Oily side chains are easiest to bury when they sit together, well away from charge. This site offered no such convenience: along its helices, hydrophobic residues were interleaved with glutamates and lysines, so a binder had to cover the first kind without stranding the second. The target was a looped-hinge helix DNA binding domain of the AbrB family, from Mesotoga, and the binder was an antibody Fv.

Target sequence: MSTRLLRPTERGQITIPKEARDKLKITPDSRFKVSVEGDKIIYQLVSPFDMIVKEFQKEAEARGYTKEELENELEKVRKKLFKEIYDESDD

Starting antibody: VH: EVQLVQSGAEVKKPGASVKVSCKASGYNFTFYYMSWVRQAPGQRLEWMGYINPLNGRTKYNEKFTGRVTITRDTSASTAYMELSSLRSEDTAVYYCARDAGPLGFLLGGAFAYWGQGTLVTVSS VL: DIQMTQSPSSLSASVGDRVTITCRASQDISNNLNWYQQKPGKAPKLLLYYASRLESGVPSRFSGSGSGTDYTLTISSLQPEDFATYFCQQSYSRRYTFGGGTKVEIK

Co-folded model of the target and the binder:
Amino acid sequence: MSTRLLRPTERGQITIPKEARDKLKITPDSRFKVSVEGDKIIYQLVSPFDMIVKEFQKEAEARGYTKEELENELEKVRKKLFKEIYDESDD
Amino acid sequence: EVQLVQSGAEVKKPGASVKVSCKASGYNFTFYYMSWVRQAPGQRLEWMGYINPLNGRTKYNEKFTGRVTITRDTSASTAYMELSSLRSEDTAVYYCARDAGPLGFLLGGAFAYWGQGTLVTVSS
Amino acid sequence: DIQMTQSPSSLSASVGDRVTITCRASQDISNNLNWYQQKPGKAPKLLLYYASRLESGVPSRFSGSGSGTDYTLTISSLQPEDFATYFCQQSYSRRYTFGGGTKVEIK
Repeated sequence: MSTRLLRPTERGQITIPKEARDKLKITPDSRFKVSVEGDKIIYQLVSPFDMIVKEFQKEAEARGYTKEELENELEKVRKKLFKEIYDESDD
Repeated sequence: EVQLVQSGAEVKKPGASVKVSCKASGYNFTFYYMSWVRQAPGQRLEWMGYINPLNGRTKYNEKFTGRVTITRDTSASTAYMELSSLRSEDTAVYYCARDAGPLGFLLGGAFAYWGQGTLVTVSS
Repeated sequence: DIQMTQSPSSLSASVGDRVTITCRASQDISNNLNWYQQKPGKAPKLLLYYASRLESGVPSRFSGSGSGTDYTLTISSLQPEDFATYFCQQSYSRRYTFGGGTKVEIK
């Protein structure tokens, strides 16, 4: 991507460029970690794995899963997520 | 607050198709399977199929195979159910229902949240 | 398909009564049994999952028991807002099936 100058609105809003939204597959459900380093603002896209694993752990705690049951289920979840997110083949 | 809001009631003639929408809010749409369930007047609930909104993969009740298509639009947090070749016995209330567990884990197949229902009437 | 049979199909009871509804599966479903309440013109509401676990926000007068093929929903002290139809549903198979329902009416 070439360098672009962006102007924030009065409320400090900047639009993520369409090229970046398309490349990173950003949706309204996407989340970012935001930090400041010197004169840079860094927006880091939160991995779907991290978000889903947190949601899974929250639901498992609410449902009274033991630590062993949770660890076994998390391994299965990570394997399934990897295949579903990064498997670009329909087969 | 999880909400599932469905499109409005429909009146159709035999042989037509209907497409019902279900807009989700209050949770991460791609993390939970969405099912479609119908209820004809005075009858039991009948599961039609589900979609995994993360990858778009579906499973259908074989009773409806060839007539039902479930899709989603992740940018709109919306699932769709289309039923073709409508018959009078397809007159029912159609519900979308979210799975209780993420990606079908943690007691998948319990339906914790339901849309308000969409009445589809098929008459000549 | 796993067939779900509920009994009774209807019952009449007074406020304060203990109400028991039975659900039988055509095969062992290993506690993959969910219970719903449905009022006229409304969507079902999940009450219990995994046979006996209470869904958040559901009153403690609702309880579930059973194993294998035979499951029971109990309302310990019937309240006016509990007049509804109750359904069981198995989630052992991904071909989810529902019971025919039990209508609970005020005497």

All structures and binding outcomes here came from a computer model, and none was measured. Numbering runs sequentially along each chain, not by an antibody scheme. Antibody residues are marked VH or VL, and unmarked residues belong to the target.

A script made each candidate by changing the incumbent, the best design so far. At first that was the starting antibody, which the model could not place with confidence, so its residues had no reliable contacts.

The first candidate paired VH p.Pro102Leu in CDR-H3 with VL p.Arg53Leu in CDR-L2, trading a rigid ring and a positive charge for leucines. By the model, it was less likely to bind. Its pose remained uncertain, leaving no contacts to explain why.

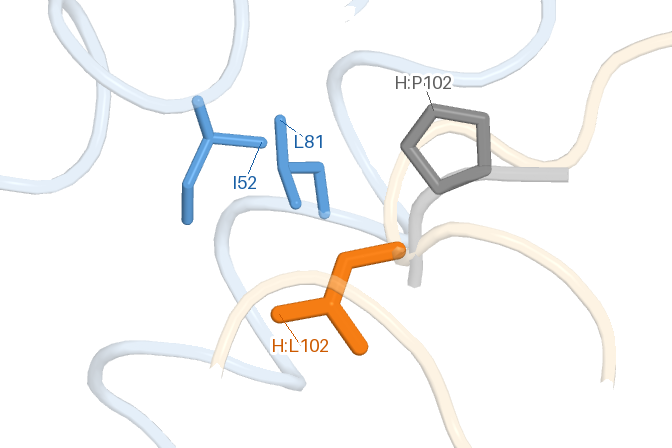
VH p.Pro102Leu near Ile52 and Leu81, with the old binder overlaid on the new pose; old side chains are gray, new ones orange and target residues blue. Only one of the repeated predictions is pictured each time, with dashes for its possible hydrogen bonds; a bond that most other predictions lack is treated as absent in the text.

Next came VH p.Tyr32Ile in CDR-H1, with VH p.Ala100Tyr and VH p.Phe105Leu in CDR-H3. The predicted chance of binding hardly moved, and the incumbent stayed. VH Tyr100 lay against Phe56 and Glu59, hydrogen bonding to the latter, while VH Leu105 met Glu73 and Val77. VH Ile32 found no lasting partner, so gains and losses may have cancelled.

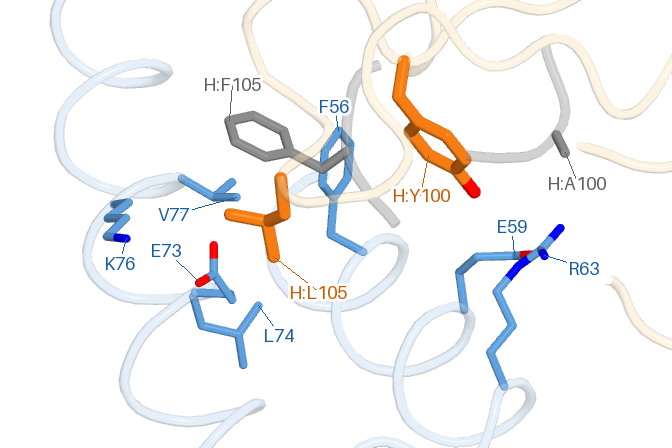
VH p.Phe105Leu and VH p.Ala100Tyr among Phe56, Glu59, Glu73 and Val77.

Another candidate combined VH p.Leu54Ile in CDR-H2 with VH p.Ala100Ser and VH p.Leu103Pro. The model judged it less likely to bind. Proline restricts a loop's backbone, but without a dependable pose no single change could be blamed.

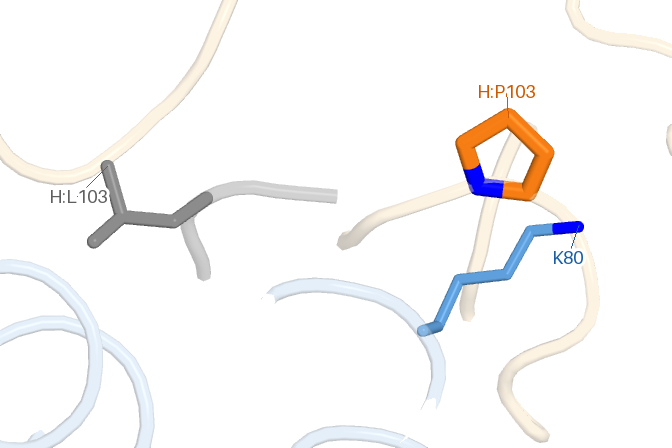
VH p.Leu103Pro near Lys80, with the old binder overlaid on the new pose.

VH p.Tyr33Asn, VH p.Gly101Gln and VL p.Arg53Gln put neutral amides into three loops. Binding became less likely in the model, which again settled on no pose and so offered no structural explanation.

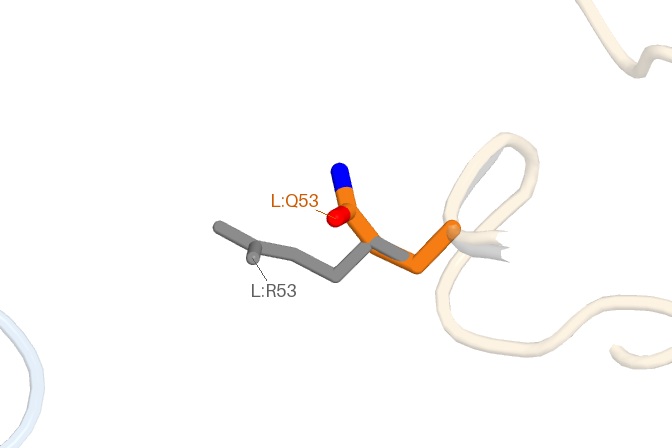
VL p.Arg53Gln, with the old binder overlaid on the new pose and no target residue close enough to draw.

VH p.Phe31Met and VH p.Leu106Trp swapped a ring for a flexible chain in CDR-H1 and added bulk to CDR-H3. This candidate was predicted to be about as likely to bind as the incumbent. Its placement was still unclear, and neither change was kept.

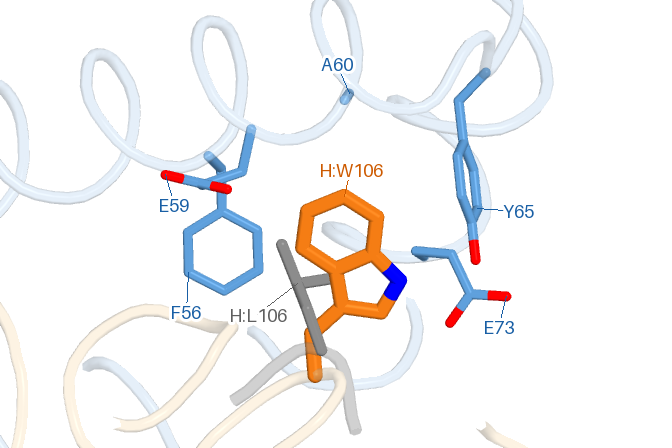
VH p.Leu106Trp near Phe56, Tyr65 and Glu73, with the old binder overlaid on the new pose.

VH p.Tyr32Gln was then tried alone. The model rated it less likely to bind. No trustworthy contacts emerged, but the isolated change suggested that tyrosine supplied something a polar amide could not.

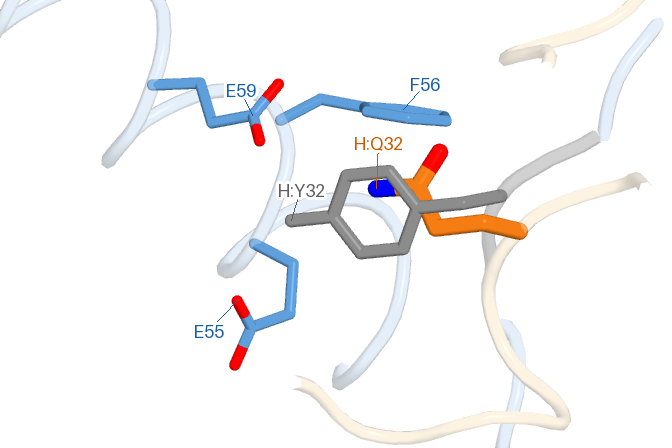
VH p.Tyr32Gln beside Glu55, Phe56 and Glu59.

The same VH p.Tyr32Gln was also combined with a framework change, VL p.Tyr49Arg. This pair, too, was less likely to bind than the incumbent, by the model. The pose was unresolved, and the arginine evidently did not make up for the glutamine.

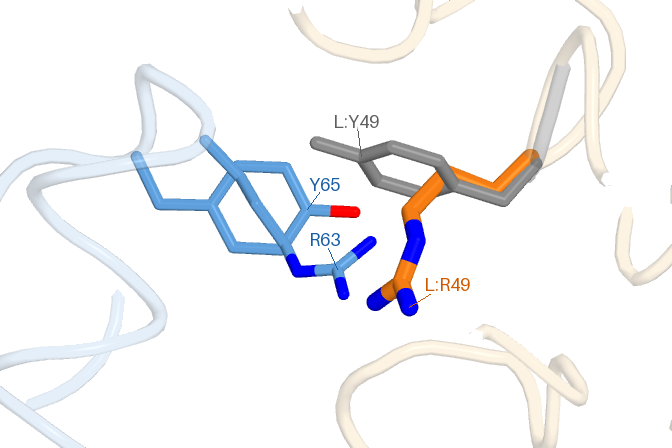
VL p.Tyr49Arg near Arg63 and Tyr65, with the old binder overlaid on the new pose.

VH p.Phe105Met replaced a CDR-H3 ring with a pliable, still hydrophobic chain. The modelled likelihood of binding was essentially unchanged, so the starting antibody remained the incumbent. The methionine rested on Phe56, Lys76, Val77 and Lys80, yet those contacts brought no evident advantage.

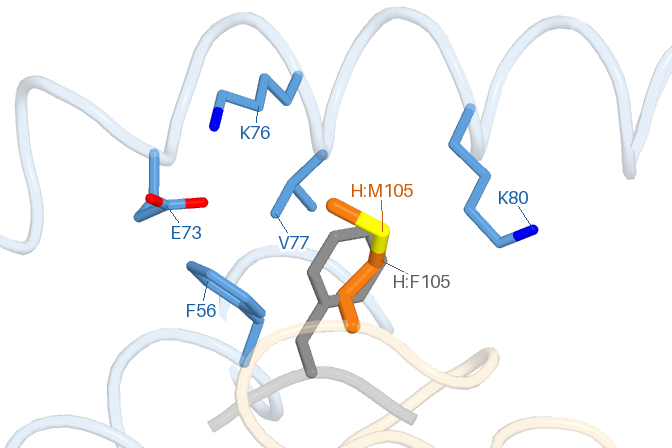
VH p.Phe105Met among Phe56, Lys76, Val77 and Lys80.

VH p.Gly101Phe put a ring where CDR-H3 had had no side chain. By the model, this candidate was more likely to bind, and it became the incumbent. The phenylalanine nestled against Phe56, Glu59, Ala60, Arg63 and Tyr65. It probably anchored the loop by covering the target's aromatic rings and the carbon stems of their charged neighbours, a job to which the earlier glutamine was less suited.

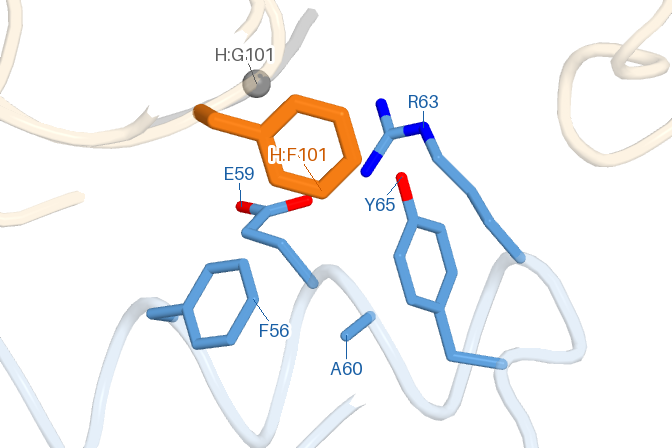
VH p.Gly101Phe among Phe56, Glu59, Ala60, Arg63 and Tyr65.

With a pose established, the old contacts could now be read. VH p.Asn28Ser replaced a residue hydrogen bonded to Glu55, and VH p.Phe31Trp enlarged a ring lying on Met51, Ile52 and Glu55. The pair was predicted to be more likely to bind, and both were carried forward. VH Trp31 kept those partners and reached Asp29 and Pro48 as well. VH Ser28 touched Asp29, and VH Thr30 gained hydrogen bonds to it, although the backbone of VH Leu106 lost one to Glu73. Broader coverage and a better seated CDR-H1 plausibly helped, but the credit could not be divided.

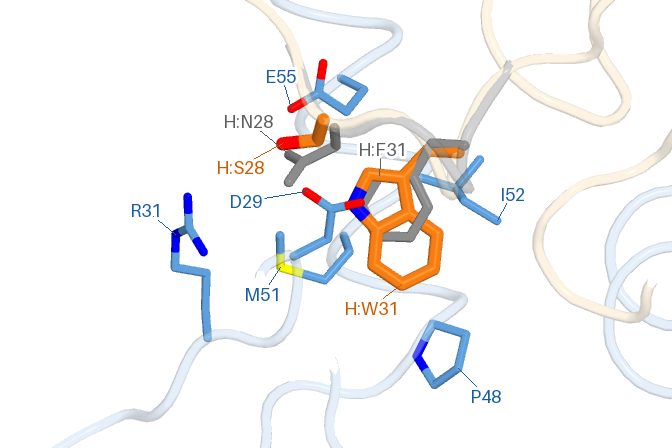
VH p.Phe31Trp and VH p.Asn28Ser near Asp29, Pro48, Met51, Ile52 and Glu55.

VH p.Tyr33Phe removed a hydroxyl from a residue hydrogen bonded to Glu84, while VL p.Arg53Phe replaced an arginine that leaned on Tyr65 and formed a salt bridge with Glu69. The model found this candidate far less likely to bind. VH Phe33 only grazed Glu84, VL Phe53 held no steady contact, and VH Asn55 lost its hydrogen bond to the Glu84 backbone. Plain rings were presumably poor company for these carboxylates.

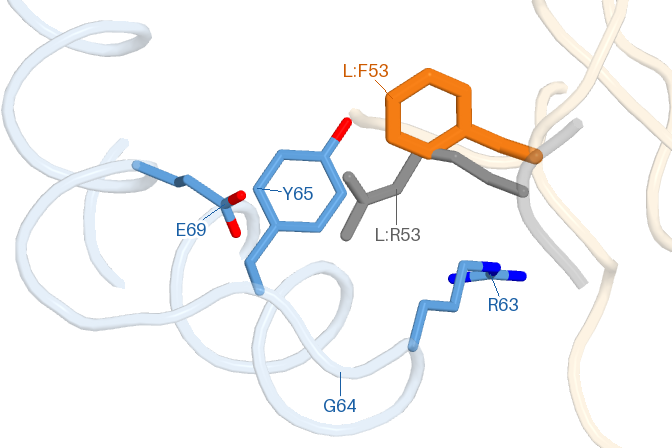
VL p.Arg53Phe near Arg63, Tyr65 and Glu69.

VH p.Arg57Lys altered a salt bridge partner of Asp87. With it came VL p.Tyr49Leu, at a residue resting on Arg63, and VL p.Glu55Arg, at one salt bridged to Arg63. Binding was much less likely by the model, and the pose became uncertain. Setting a positive charge opposite Arg63 was an obvious suspect, though it was not tested alone.

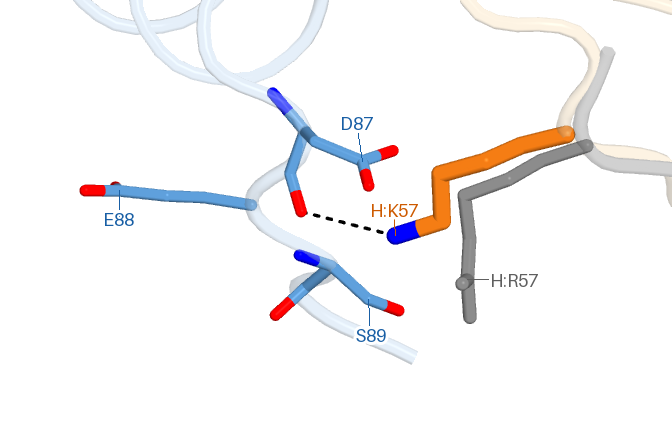
VH p.Arg57Lys beside Asp87, Glu88 and Ser89.

The next candidate carried VH p.Tyr33Thr, VH p.Pro102Ser and VH p.Leu103Tyr. The old tyrosine had bonded to Glu84, the proline had sat on Ile52, Glu55 and Phe56, and the leucine had touched Ile52. The predicted chance of binding fell sharply, and no reliable pose survived. Threonine may have been too short to reach Glu84, and the other changes brought hydroxyls to a largely oily patch.

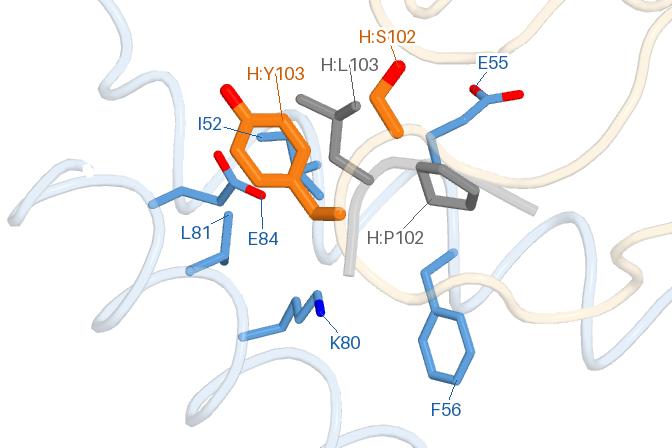
VH p.Leu103Tyr and VH p.Pro102Ser near Ile52, Phe56, Leu81 and Glu84.

VH p.Leu54Asn replaced a leucine lying against Ile85, and VH p.Pro102Leu revisited the proline on Ile52, Glu55 and Phe56. This candidate was far less likely to bind in the model, which could no longer place it. An amide may have suited Ile85 poorly. Leucine at VH 102 remained hydrophobic, so any harm there perhaps came from its shape or a looser backbone.

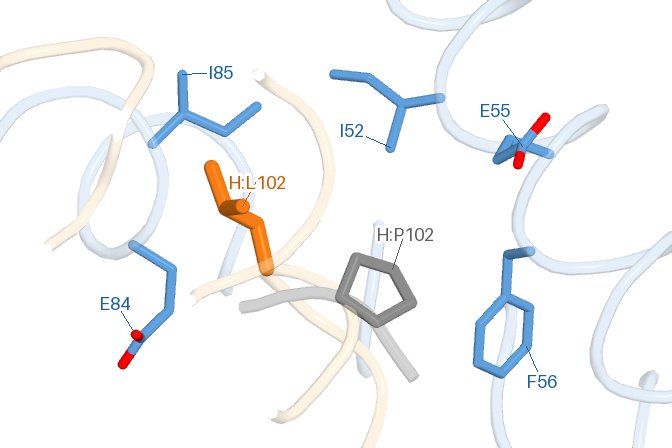
VH p.Pro102Leu near Ile52, Glu55, Phe56 and Ile85.

VH p.Thr30Ile changed a threonine that held Asp29 through both side chain and backbone, and VL p.Glu55Gln neutralized the salt bridge partner of Arg63. Together they made binding much less likely, according to the model. The pose was lost, so the cause was uncertain, but isoleucine had no hydroxyl for Asp29 and glutamine no charge for Arg63.

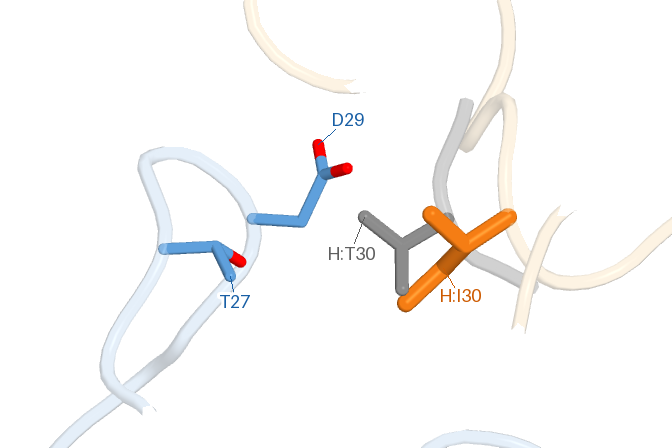
VH p.Thr30Ile beside Thr27 and Asp29.

VH p.Leu54Phe, VH p.Asn55Val and VH p.Ala100Val followed. The leucine had touched Ile85, the asparagine had bonded to the Glu84 backbone, and the alanine had just brushed Glu59 and Arg63. The model considered this candidate more likely to bind, making it the incumbent. VH Phe54 spread across Lys25, Pro48 and Ile85, while VH Val55 made only glancing contact with Lys25 and Ile85. VH Val100 took over the contact with Arg63 from VH Phe101, and VH Ser28 gained a hydrogen bond to Glu55. The added nonpolar contact may have outweighed the asparagine's lost bond.

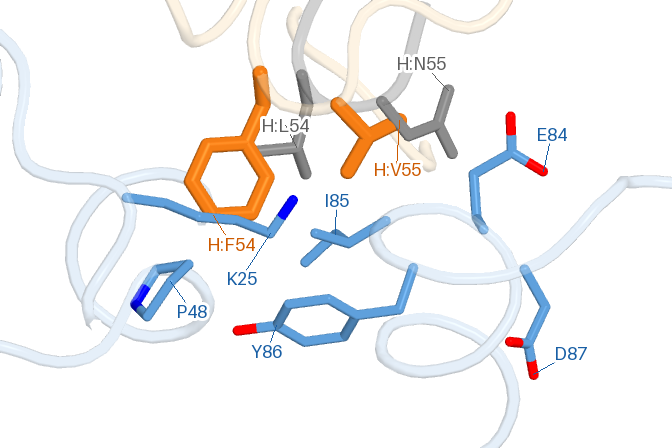
VH p.Leu54Phe and VH p.Asn55Val near Lys25, Pro48, Glu84 and Ile85.

VH p.Val55Pro replaced that lightly engaged valine, and VL p.Arg53Ala shortened the arginine on Tyr65 and Glu69. By the model, the result was less likely to bind. The proline had no steady partner, and the alanine scarcely reached Tyr65. Elsewhere, VH Arg57 bonded to the Glu84 backbone, the VH Leu106 backbone bonded to Glu73, and VH Phe105 met Leu81. These gains apparently did not cover the losses, which included the Glu69 salt bridge.

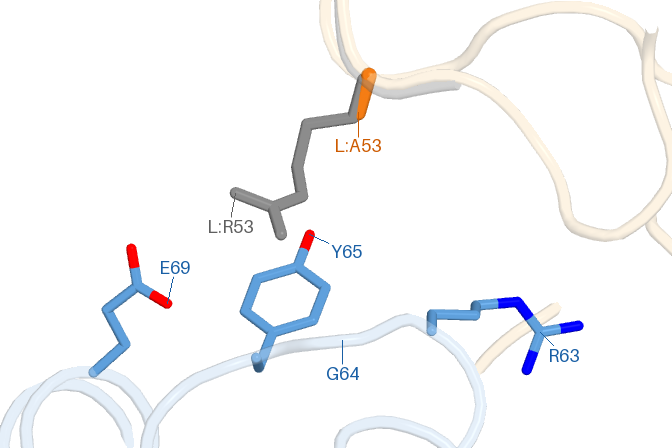
VL p.Arg53Ala near Arg63, Tyr65 and Glu69.

VH p.Phe105Pro removed a ring that lay on Ile52, Phe56, Leu74 and Val77, while VL p.Arg94Asn changed a CDR-L3 residue that only skimmed Glu84. The candidate was more likely to bind, by the model, and replaced the incumbent. Neither new residue kept a steady target contact. VH Leu103 moved from Ile52 to Phe56, VH Arg57 settled against Glu84 and bonded to its backbone, and VH Ser28 lost its bond to Glu55. The contacts did not clearly explain the gain; proline may have favored a useful loop shape, but the asparagine could also have mattered.

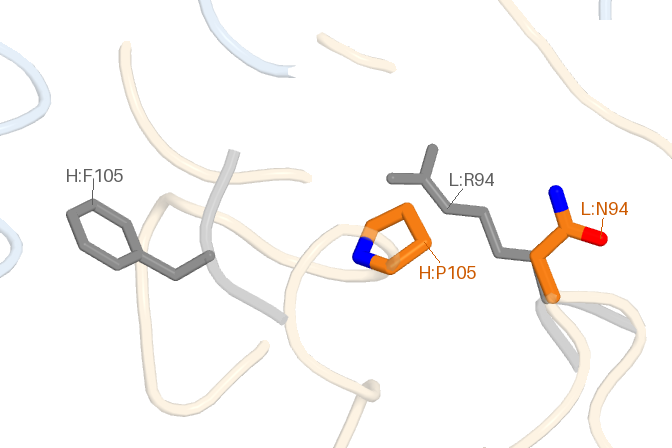
VH p.Phe105Pro and VL p.Arg94Asn, with the old binder overlaid on the new pose and no target residue close enough to draw.

That candidate was the best overall, with a confident pose and a far higher predicted likelihood of binding than the start. It carried VH p.Asn28Ser, p.Phe31Trp, p.Leu54Phe, p.Asn55Val, p.Ala100Val, p.Gly101Phe and p.Phe105Pro, plus VL p.Arg94Asn.

Final antibody: VH: EVQLVQSGAEVKKPGASVKVSCKASGYSFTWYYMSWVRQAPGQRLEWMGYINPFVGRTKYNEKFTGRVTITRDTSASTAYMELSSLRSEDTAVYYCARDVFPLGPLLGGAFAYWGQGTLVTVSS VL: DIQMTQSPSSLSASVGDRVTITCRASQDISNNLNWYQQKPGKAPKLLLYYASRLESGVPSRFSGSGSGTDYTLTISSLQPEDFATYFCQQSYSNRYTFGGGTKVEIK

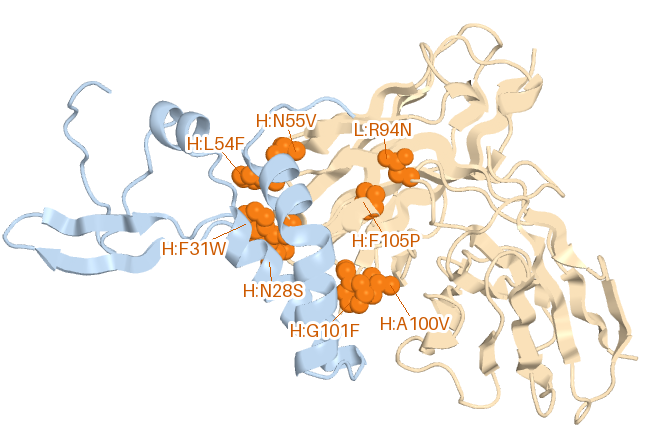
The final complex, with the target pale blue, the binder pale orange and side chains that differ from the start shown as orange spheres.

The predictions favored a hydrophobic CDR-H3 laid against the target's helices. The clearest preference was for phenylalanine at VH 101, against Phe56, Ala60 and Tyr65, since that change helped on its own. Beside it, VH Pro102 covered Ile52 and Phe56, and leucines at VH 103, 106 and 107 shared Phe56, Val77 and Leu81. Large rings suited the flanks, with VH Trp31 over Pro48, Met51 and Ile52, and VH Phe54 over Lys25, Pro48 and Ile85. VH 105 needed no direct contact.

Around that core, the model favored matched polar partners: hydroxyls at VH 30 for Asp29, at VH 32 for Glu55 and Glu59, and at VH 33 for Glu84. Arginines at VH 57, VH 98 and VL 53 paired with Glu84, Glu59 and Glu69, respectively, while VL Glu55 answered Arg63. The changes to avoid, mostly inferred from combinations, were removing those hydroxyls or charges, replacing VH Pro102, and putting polar groups on the oily patches. Extra hydrophobic surface was favored where it found something to cover and left the neighbouring charges their partners.